# Mutating a minibinder against a bacterial MmcQ/YjbR family protein

The target is a bacterial DNA-binding protein of the MmcQ/YjbR family.

Target sequence: MTRNDKRDRVTAICEALPGAQHTDQGDHAIYRARGKVFAYFLDNHHGDGILSVCVKSQLGENLDRARLEPERFYLPAYIGPRGWFGMRLDRGRVRWREVAELVEQSYRLTAPKSLIEKLDGARRAPQVISRRPLRSP

Starting binder sequence: MKIIEKFYETLNEEEKKDFDEFKKEYIEFVEKMKKKPSKELLKEFLKKLIEYLLKNKKAANFVKELIKEMNETFGLSEEDYIQLELEE

This is the structural model for those sequences.
Amino acid sequence: MTRNDKRDRVTAICEALPGAQHTDQGDHAIYRARGKVFAYFLDNHHGDGILSVCVKSQLGENLDRARLEPERFYLPAYIGPRGWFGMRLDRGRVRWREVAELVEQSYRLTAPKSLIEKLDGARRAPQVISRRPLRSP
Amino acid sequence: MKIIEKFYETLNEEEKKDFDEFKKEYIEFVEKMKKKPSKELLKEFLKKLIEYLLKNKKAANFVKELIKEMNETFGLSEEDYIQLELEE
Repeated sequence: MTRNDKRDRVTAICEALPGAQHTDQGDHAIYRARGKVFAYFLDNHHGDGILSVCVKSQLGENLDRARLEPERFYLPAYIGPRGWFGMRLDRGRVRWREVAELVEQSYRLTAPKSLIEKLDGARRAPQVISRRPLRSP
Repeated sequence: MKIIEKFYETLNEEEKKDFDEFKKEYIEFVEKMKKKPSKELLKEFLKKLIEYLLKNKKAANFVKELIKEMNETFGLSEEDYIQLELEE
């Protein structure tokens, strides 16, 4: 996959979530749900060669990820103390299921409750409630 | 603030030394920011903050409260922090 293909895949993952939109800022992208940022994408920021998606976790979890797997995860210098971490997409095979899981985790920490409820509804197969009302008048 | 005193009481002697040094950095940062607000001061302090956290992971709750206080004092949002990352 090219760097642009990876950007498009991250955008598709992020924008599959309720109310999610992005804005481009140069070669970077910022993903928001009703104005709340839940992910951003960096491409070769200041010539560093790194391609990454950055997401929020509980503070401490991000520290552990960066310490235990420094080849895959890093701490942003400024927003890291708020629980954010970067996941590298420029090294080895990208685990796209993991990207989607981490993006959703961040979304659940940041998005309004009504959007999270929409996400929960979409994940449950709703046919269950239709089967129980066999009540005839 | 009471959160600082309660957190401090959980620390061993080495951790107290790390905290005392960090507290000095925070006080200086706040004083300088009140005199002359600066993105560069904020960036420098945030780098010290993440370094302190890496050495002292039990400080996570304290740091959450510190960040909340900083954001209120200086009018900072999560997007402001993201813009710091994107500008560098």

All structures and binding outcomes here are computed predictions, not measurements.

Round 1. The starting binder, our first running best, receives L53F, K64R and N71I. Its Leu53 rests against target Leu59, Leu63 and Pro81, while its Lys64 and Asn71 only graze the target. This variant is predicted to bind far less tightly than the running best. No reliable binding arrangement emerges, so contacts cannot explain the loss.

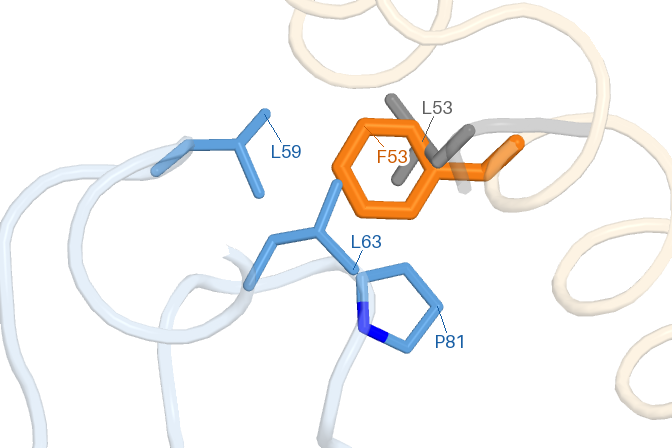
L53F beside target Leu59, Leu63 and Pro81, with the old side chain gray, the new one orange and target residues blue. Throughout, dashed lines are the polar contacts of just the one model drawn; a bond that most other predictions lack is treated as absent in the text.

Round 2. E78W replaces a glutamate that forms salt bridges with target Lys56 and Arg82, and Q83H a glutamine that hydrogen-bonds to target Gln25. The predicted outcome is a large loss of binding. The tryptophan lies against target Val37, Ile79, Arg82 and Trp84, and the histidine finds no lasting partner. Added bulk probably cannot replace the lost polar bonds.

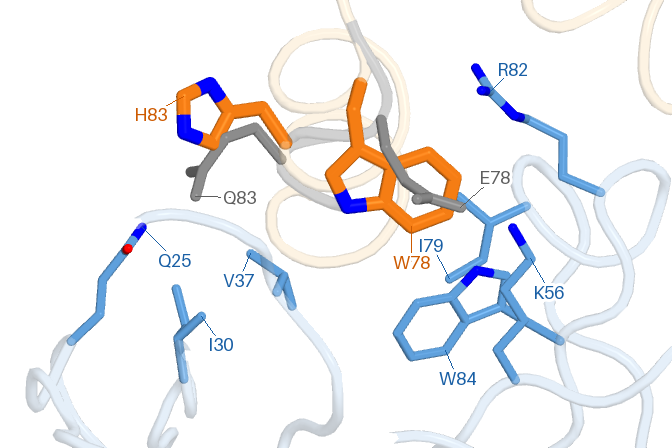
E78W and Q83H with target Gln25, Lys56, Arg82 and Trp84.

Round 3. Next come E79V and E85K. Binder Glu79 pairs with target Arg32, and binder Glu85 hydrogen-bonds to the target backbone from Ala77 to Ile79. In the model, the variant seems to bind much less strongly. Valine makes no stable contact, and lysine hydrogen-bonds to target His45 but loses that backbone stretch, which plausibly suits an acceptor such as glutamate better than a donor.

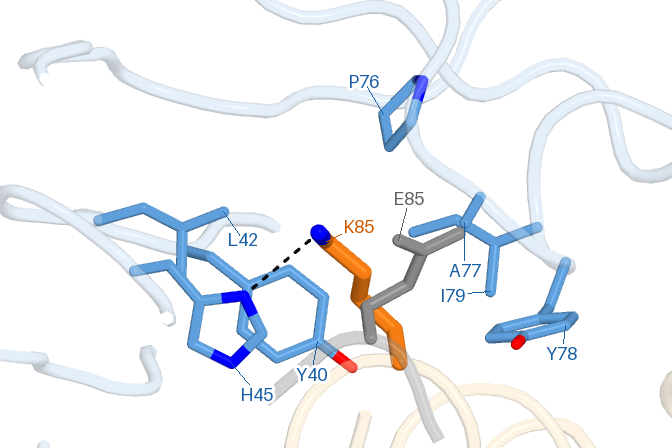
E85K with target His45 and Pro76 through Ile79.

Round 4. Y81H changes a tyrosine lying against target Ile79 and Arg82, and L84T a leucine touching target Tyr78. The modelled complex seems far more loosely bound. Histidine hydrogen-bonds to target Arg82 and the Tyr78 backbone, and threonine still reaches Tyr78. The new bonds may not repay the loss of nonpolar surface.

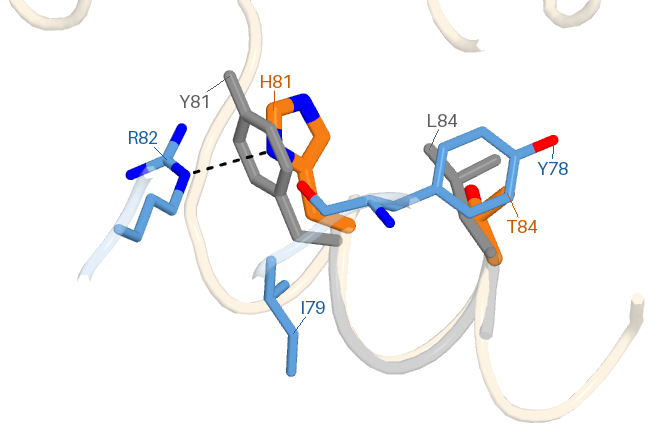
Y81H and L84T beside target Tyr78, Ile79 and Arg82.

Round 5. K57Y, E78W and E85I remove three binder charges: the lysine paired with target Asp64, the glutamate bridging target Lys56 and Arg82, and the glutamate bonded to the target backbone. The binder is expected to attach much less firmly. The model cannot place it with confidence, perhaps because several polar anchors disappear together.

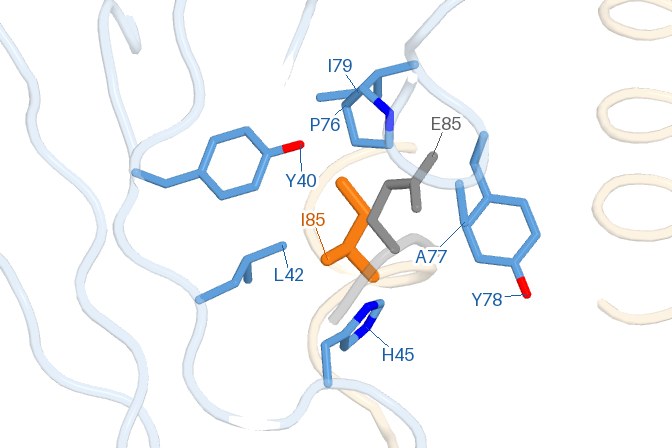
E85I among target Tyr40, His45, Pro76 and Ile79.

Round 6. I82V shortens an isoleucine touching target Val37, Tyr40, Ile79 and Trp84, while E85Y replaces the backbone-bonding glutamate. The computed outcome is an improvement, and both mutations enter the running best. Valine contacts target Ile30 and Tyr40, and tyrosine settles among target Tyr40, Leu42, His45, Pro76, Ala77 and Ile79. Its ring probably fills this largely nonpolar site better than glutamate, lysine or isoleucine, although valine's share of the gain cannot be separated.

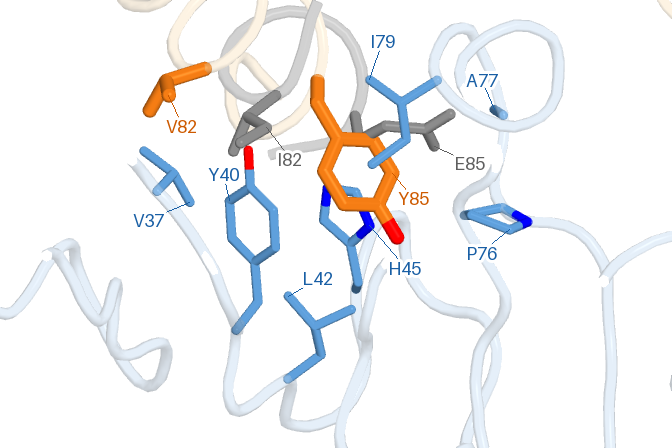
E85Y and I82V among target Tyr40, Leu42, His45, Pro76 and Ile79.

Round 7. E78A and E79I replace glutamates that now pair with target Arg82 and Arg32, respectively. The variant is predicted to bind far less tightly than the running best. Both new side chains merely brush the target. The likely cost is two salt bridges given up for almost no packing.

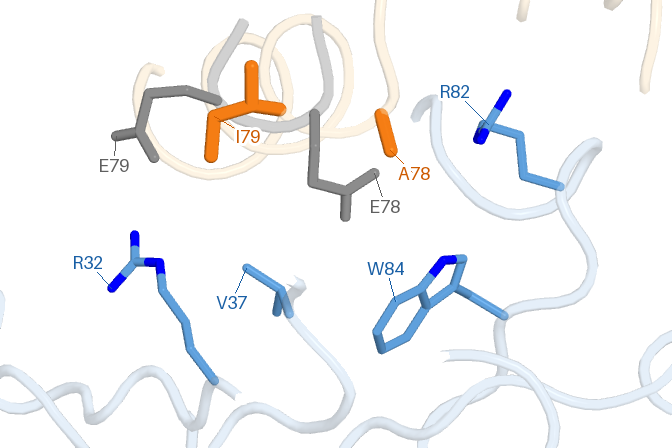
E78A and E79I near target Arg32, Val37 and Arg82.

Round 8. The mutations are K43R, L54I and L84D. Binder Lys43 and Leu84 both touch target Tyr78, while binder Leu54 skims target Leu63 and Leu75. Predicted binding falls sharply. Arginine keeps the Tyr78 contact and isoleucine meets Leu75, but aspartate loses hold of the target. A short, charged side chain at binder position 84 may be a poor partner for the aromatic ring.

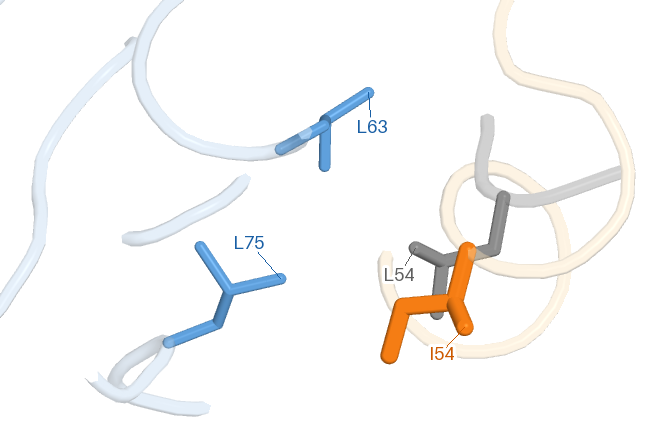
L54I beside target Leu63 and Leu75.

Round 9. L46W, E79Y and V82L each enlarge a binder side chain. The old leucine touches target Tyr78, the glutamate pairs with target Arg32, and the valine meets target Ile30 and Tyr40. The modelled variant seems to bind much less strongly. Crowding is possible, but there is no dependable complex in which to check.

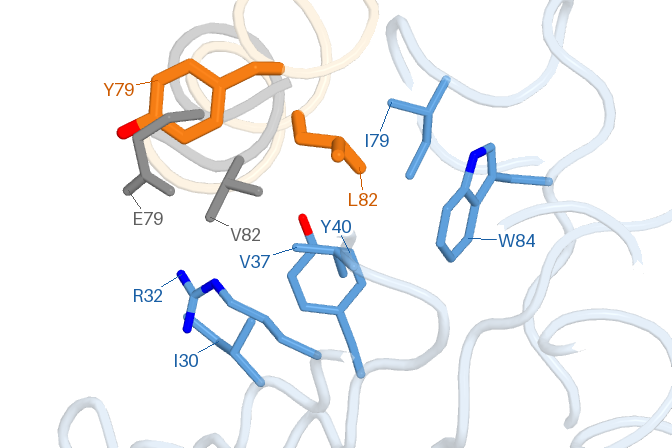
V82L and E79Y with target Ile30, Arg32, Val37 and Tyr40.

Round 10. E79Q neutralizes the partner of target Arg32, and L86N replaces a leucine nestled among target Gln25, His28, Ile30, Tyr40 and His45. The predicted complex seems more loosely bound. Glutamine has no regular partner, while asparagine hydrogen-bonds with Gln25 and Tyr40 but packs only against Tyr40. The lost packing and salt bridge probably outweigh these bonds.

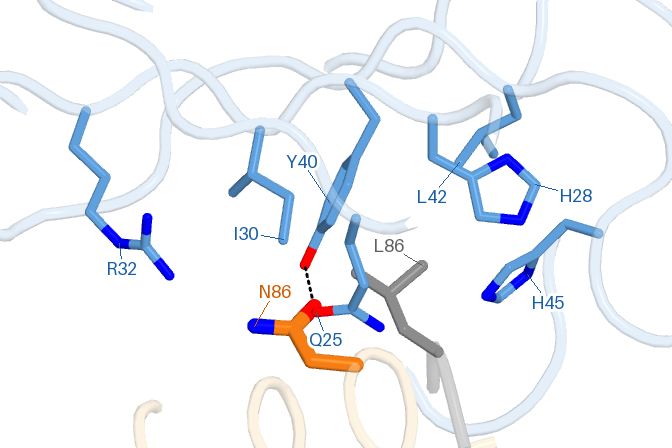
L86N among target Gln25, His28, Ile30, Tyr40 and His45.

Round 11. This round combines L49M, I67A and E87D. The leucine touches target Pro81, the isoleucine touches target Pro81 and Arg82, and the glutamate has a backbone hydrogen bond with target His46. The binder is expected to attach less firmly. Methionine stays on Pro81, but alanine falls out of contact and aspartate only grazes target Gln25, so the two shortened side chains are the likelier causes.

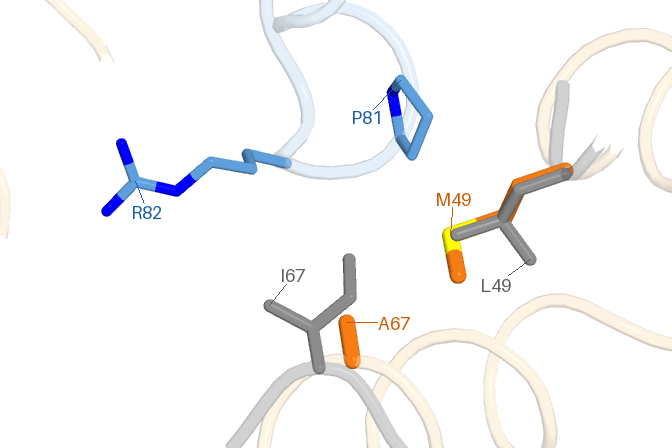
L49M and I67A beside target Pro81 and Arg82.

Round 12. L46P alters a leucine resting on target Tyr78, and K57E reverses the charge paired with target Asp64. The variant is predicted to bind less tightly than the running best. Proline touches target Tyr78 and Pro81, while glutamate makes no sustained contact. Proline may distort its helix, and the missing salt bridge could add to the cost.

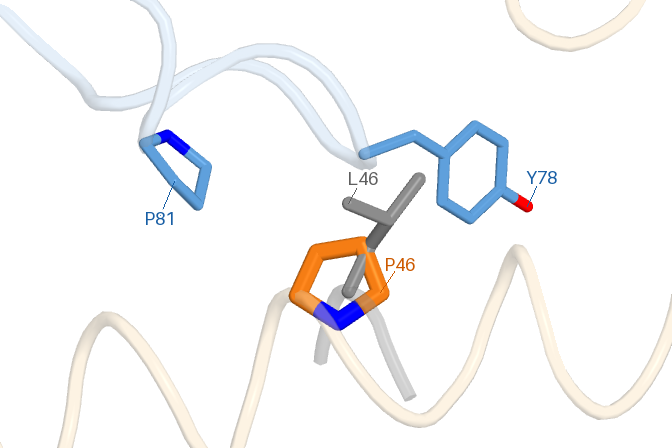
L46P next to target Tyr78 and Pro81.

Round 13. K43F and K64V replace lysines lying against target Tyr78 and Leu59, respectively. The computed outcome is a large loss. Both new residues keep those partners, so their own contacts do not explain it. Indirect shifts may matter, including a lost backbone hydrogen bond between binder Glu87 and target His46.

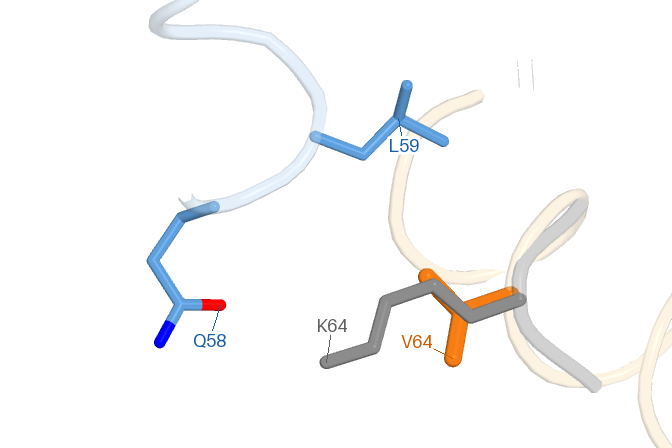
K64V beside target Gln58 and Leu59.

Round 14. Now consider L46F, L54M and Y81K. Binder Leu46 touches target Tyr78, binder Leu54 skims target Leu63 and Leu75, and binder Tyr81 covers target Ile79 and Arg82. In the prediction, this variant seems to bind far less strongly. Methionine remains peripheral, phenylalanine and lysine both touch Arg82, and binder Glu78 loses its salt bridge to that arginine. Extra bulk and positive charge nearby may disturb the pair.

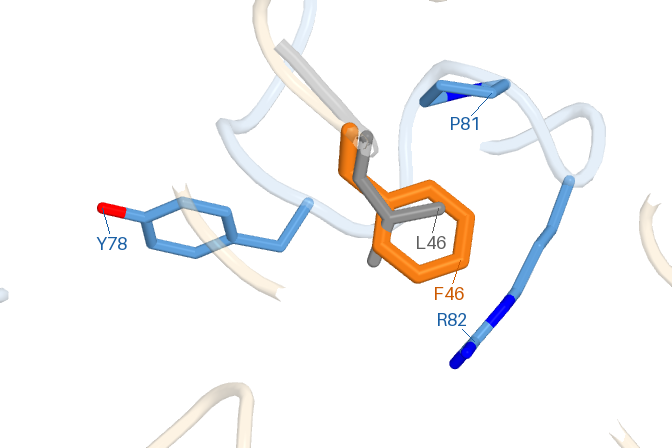
L46F with target Tyr78, Pro81 and Arg82.

Round 15. A60V, I67Q and E79D change an alanine touching target Leu59, an isoleucine against target Pro81 and Arg82, and the glutamate paired with target Arg32. The modelled complex seems more tightly bound, and all three join the running best. Valine stays on Leu59, glutamine both touches Pro81 and hydrogen-bonds to its backbone, and aspartate loses the salt bridge. Fuller packing or the new hydrogen bond may supply the gain, and the Arg32 pairing appears dispensable here.

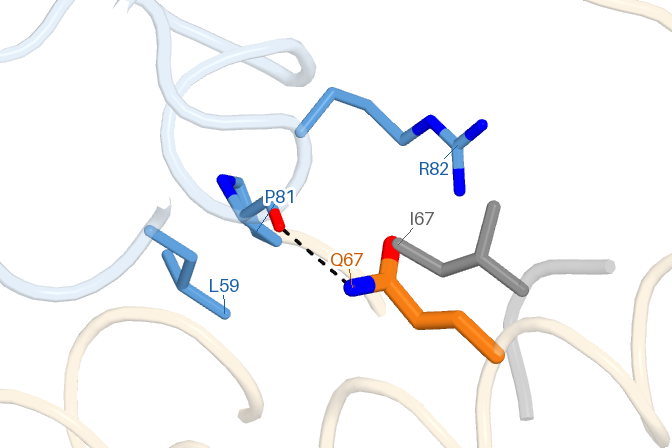
I67Q with target Leu59, Pro81 and Arg82.

Round 16. L42F changes a binder leucine with no consistent target contact, and I50W an isoleucine seated on target Leu75, Gly80 and Pro81. The binder is expected to attach much less firmly. Phenylalanine stays out of contact, while tryptophan keeps the old partners and adds target Leu63. Binder Leu53 leaves target Pro81, suggesting that the large ring displaces its neighbors.

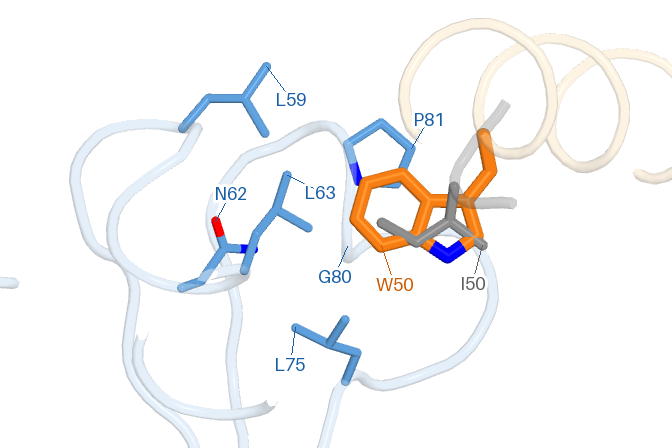
I50W among target Leu63, Leu75, Gly80 and Pro81.

Round 17. L46A trims a leucine on target Tyr78, and N71F enlarges an asparagine that hardly reaches target Arg82. The variant is predicted to bind far less tightly than the running best. Alanine still touches Tyr78, and phenylalanine now leans on Arg82. Designs with tryptophan, proline or phenylalanine at binder position 46 also lose ground, so leucine may fit best, though none of these mutations is tested alone.

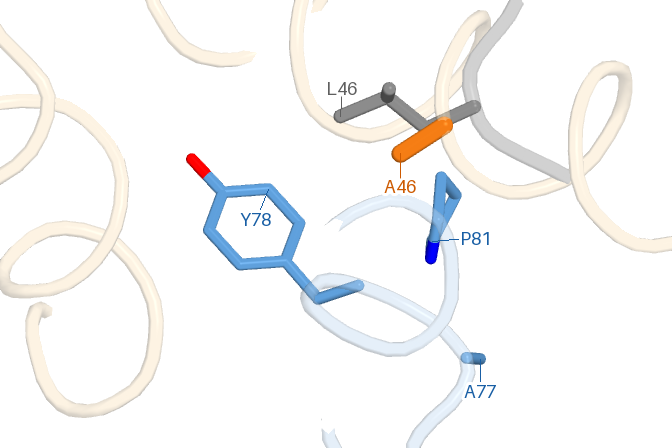
L46A beside target Ala77, Tyr78 and Pro81.

The best predicted design is that of round 15, which carries A60V, I67Q, E79D, I82V and E85Y and has a confidently modelled interface.

Final binder sequence: MKIIEKFYETLNEEEKKDFDEFKKEYIEFVEKMKKKPSKELLKEFLKKLIEYLLKNKKAVNFVKELQKEMNETFGLSEDDYVQLYLEE

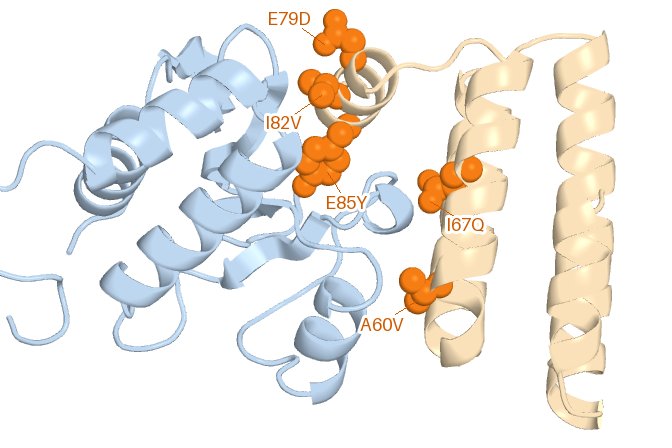
The final complex, with the target pale blue, the binder pale orange and side chains that differ from the start as orange spheres.

The predictions favor a binder that covers this target's nonpolar patches with side chains of moderate size. Binder Leu49, Ile50, Leu53, Leu54, Val60 and Val63 spread over target Leu59, Leu63, Leu75 and Pro81, while binder Lys43, Leu46, Lys47 and Leu84 surround target Tyr78. Near the binder's C-terminus, the favored combination is an aromatic Tyr85 among target Tyr40, His45 and Pro76, a compact Val82 and a nonpolar Leu86.

The favored polar contacts are an acidic residue at binder position 78, facing target Lys56 and Arg82, and a hydrogen-bond donor at binder position 67 for the target Pro81 backbone. The predictions argue against removing that acid, placing large rings at binder positions 46, 50 or 53, or exchanging binder Tyr81, Leu84 or Leu86 for more polar residues. Because every round combines mutations, these preferences for single positions remain inferences.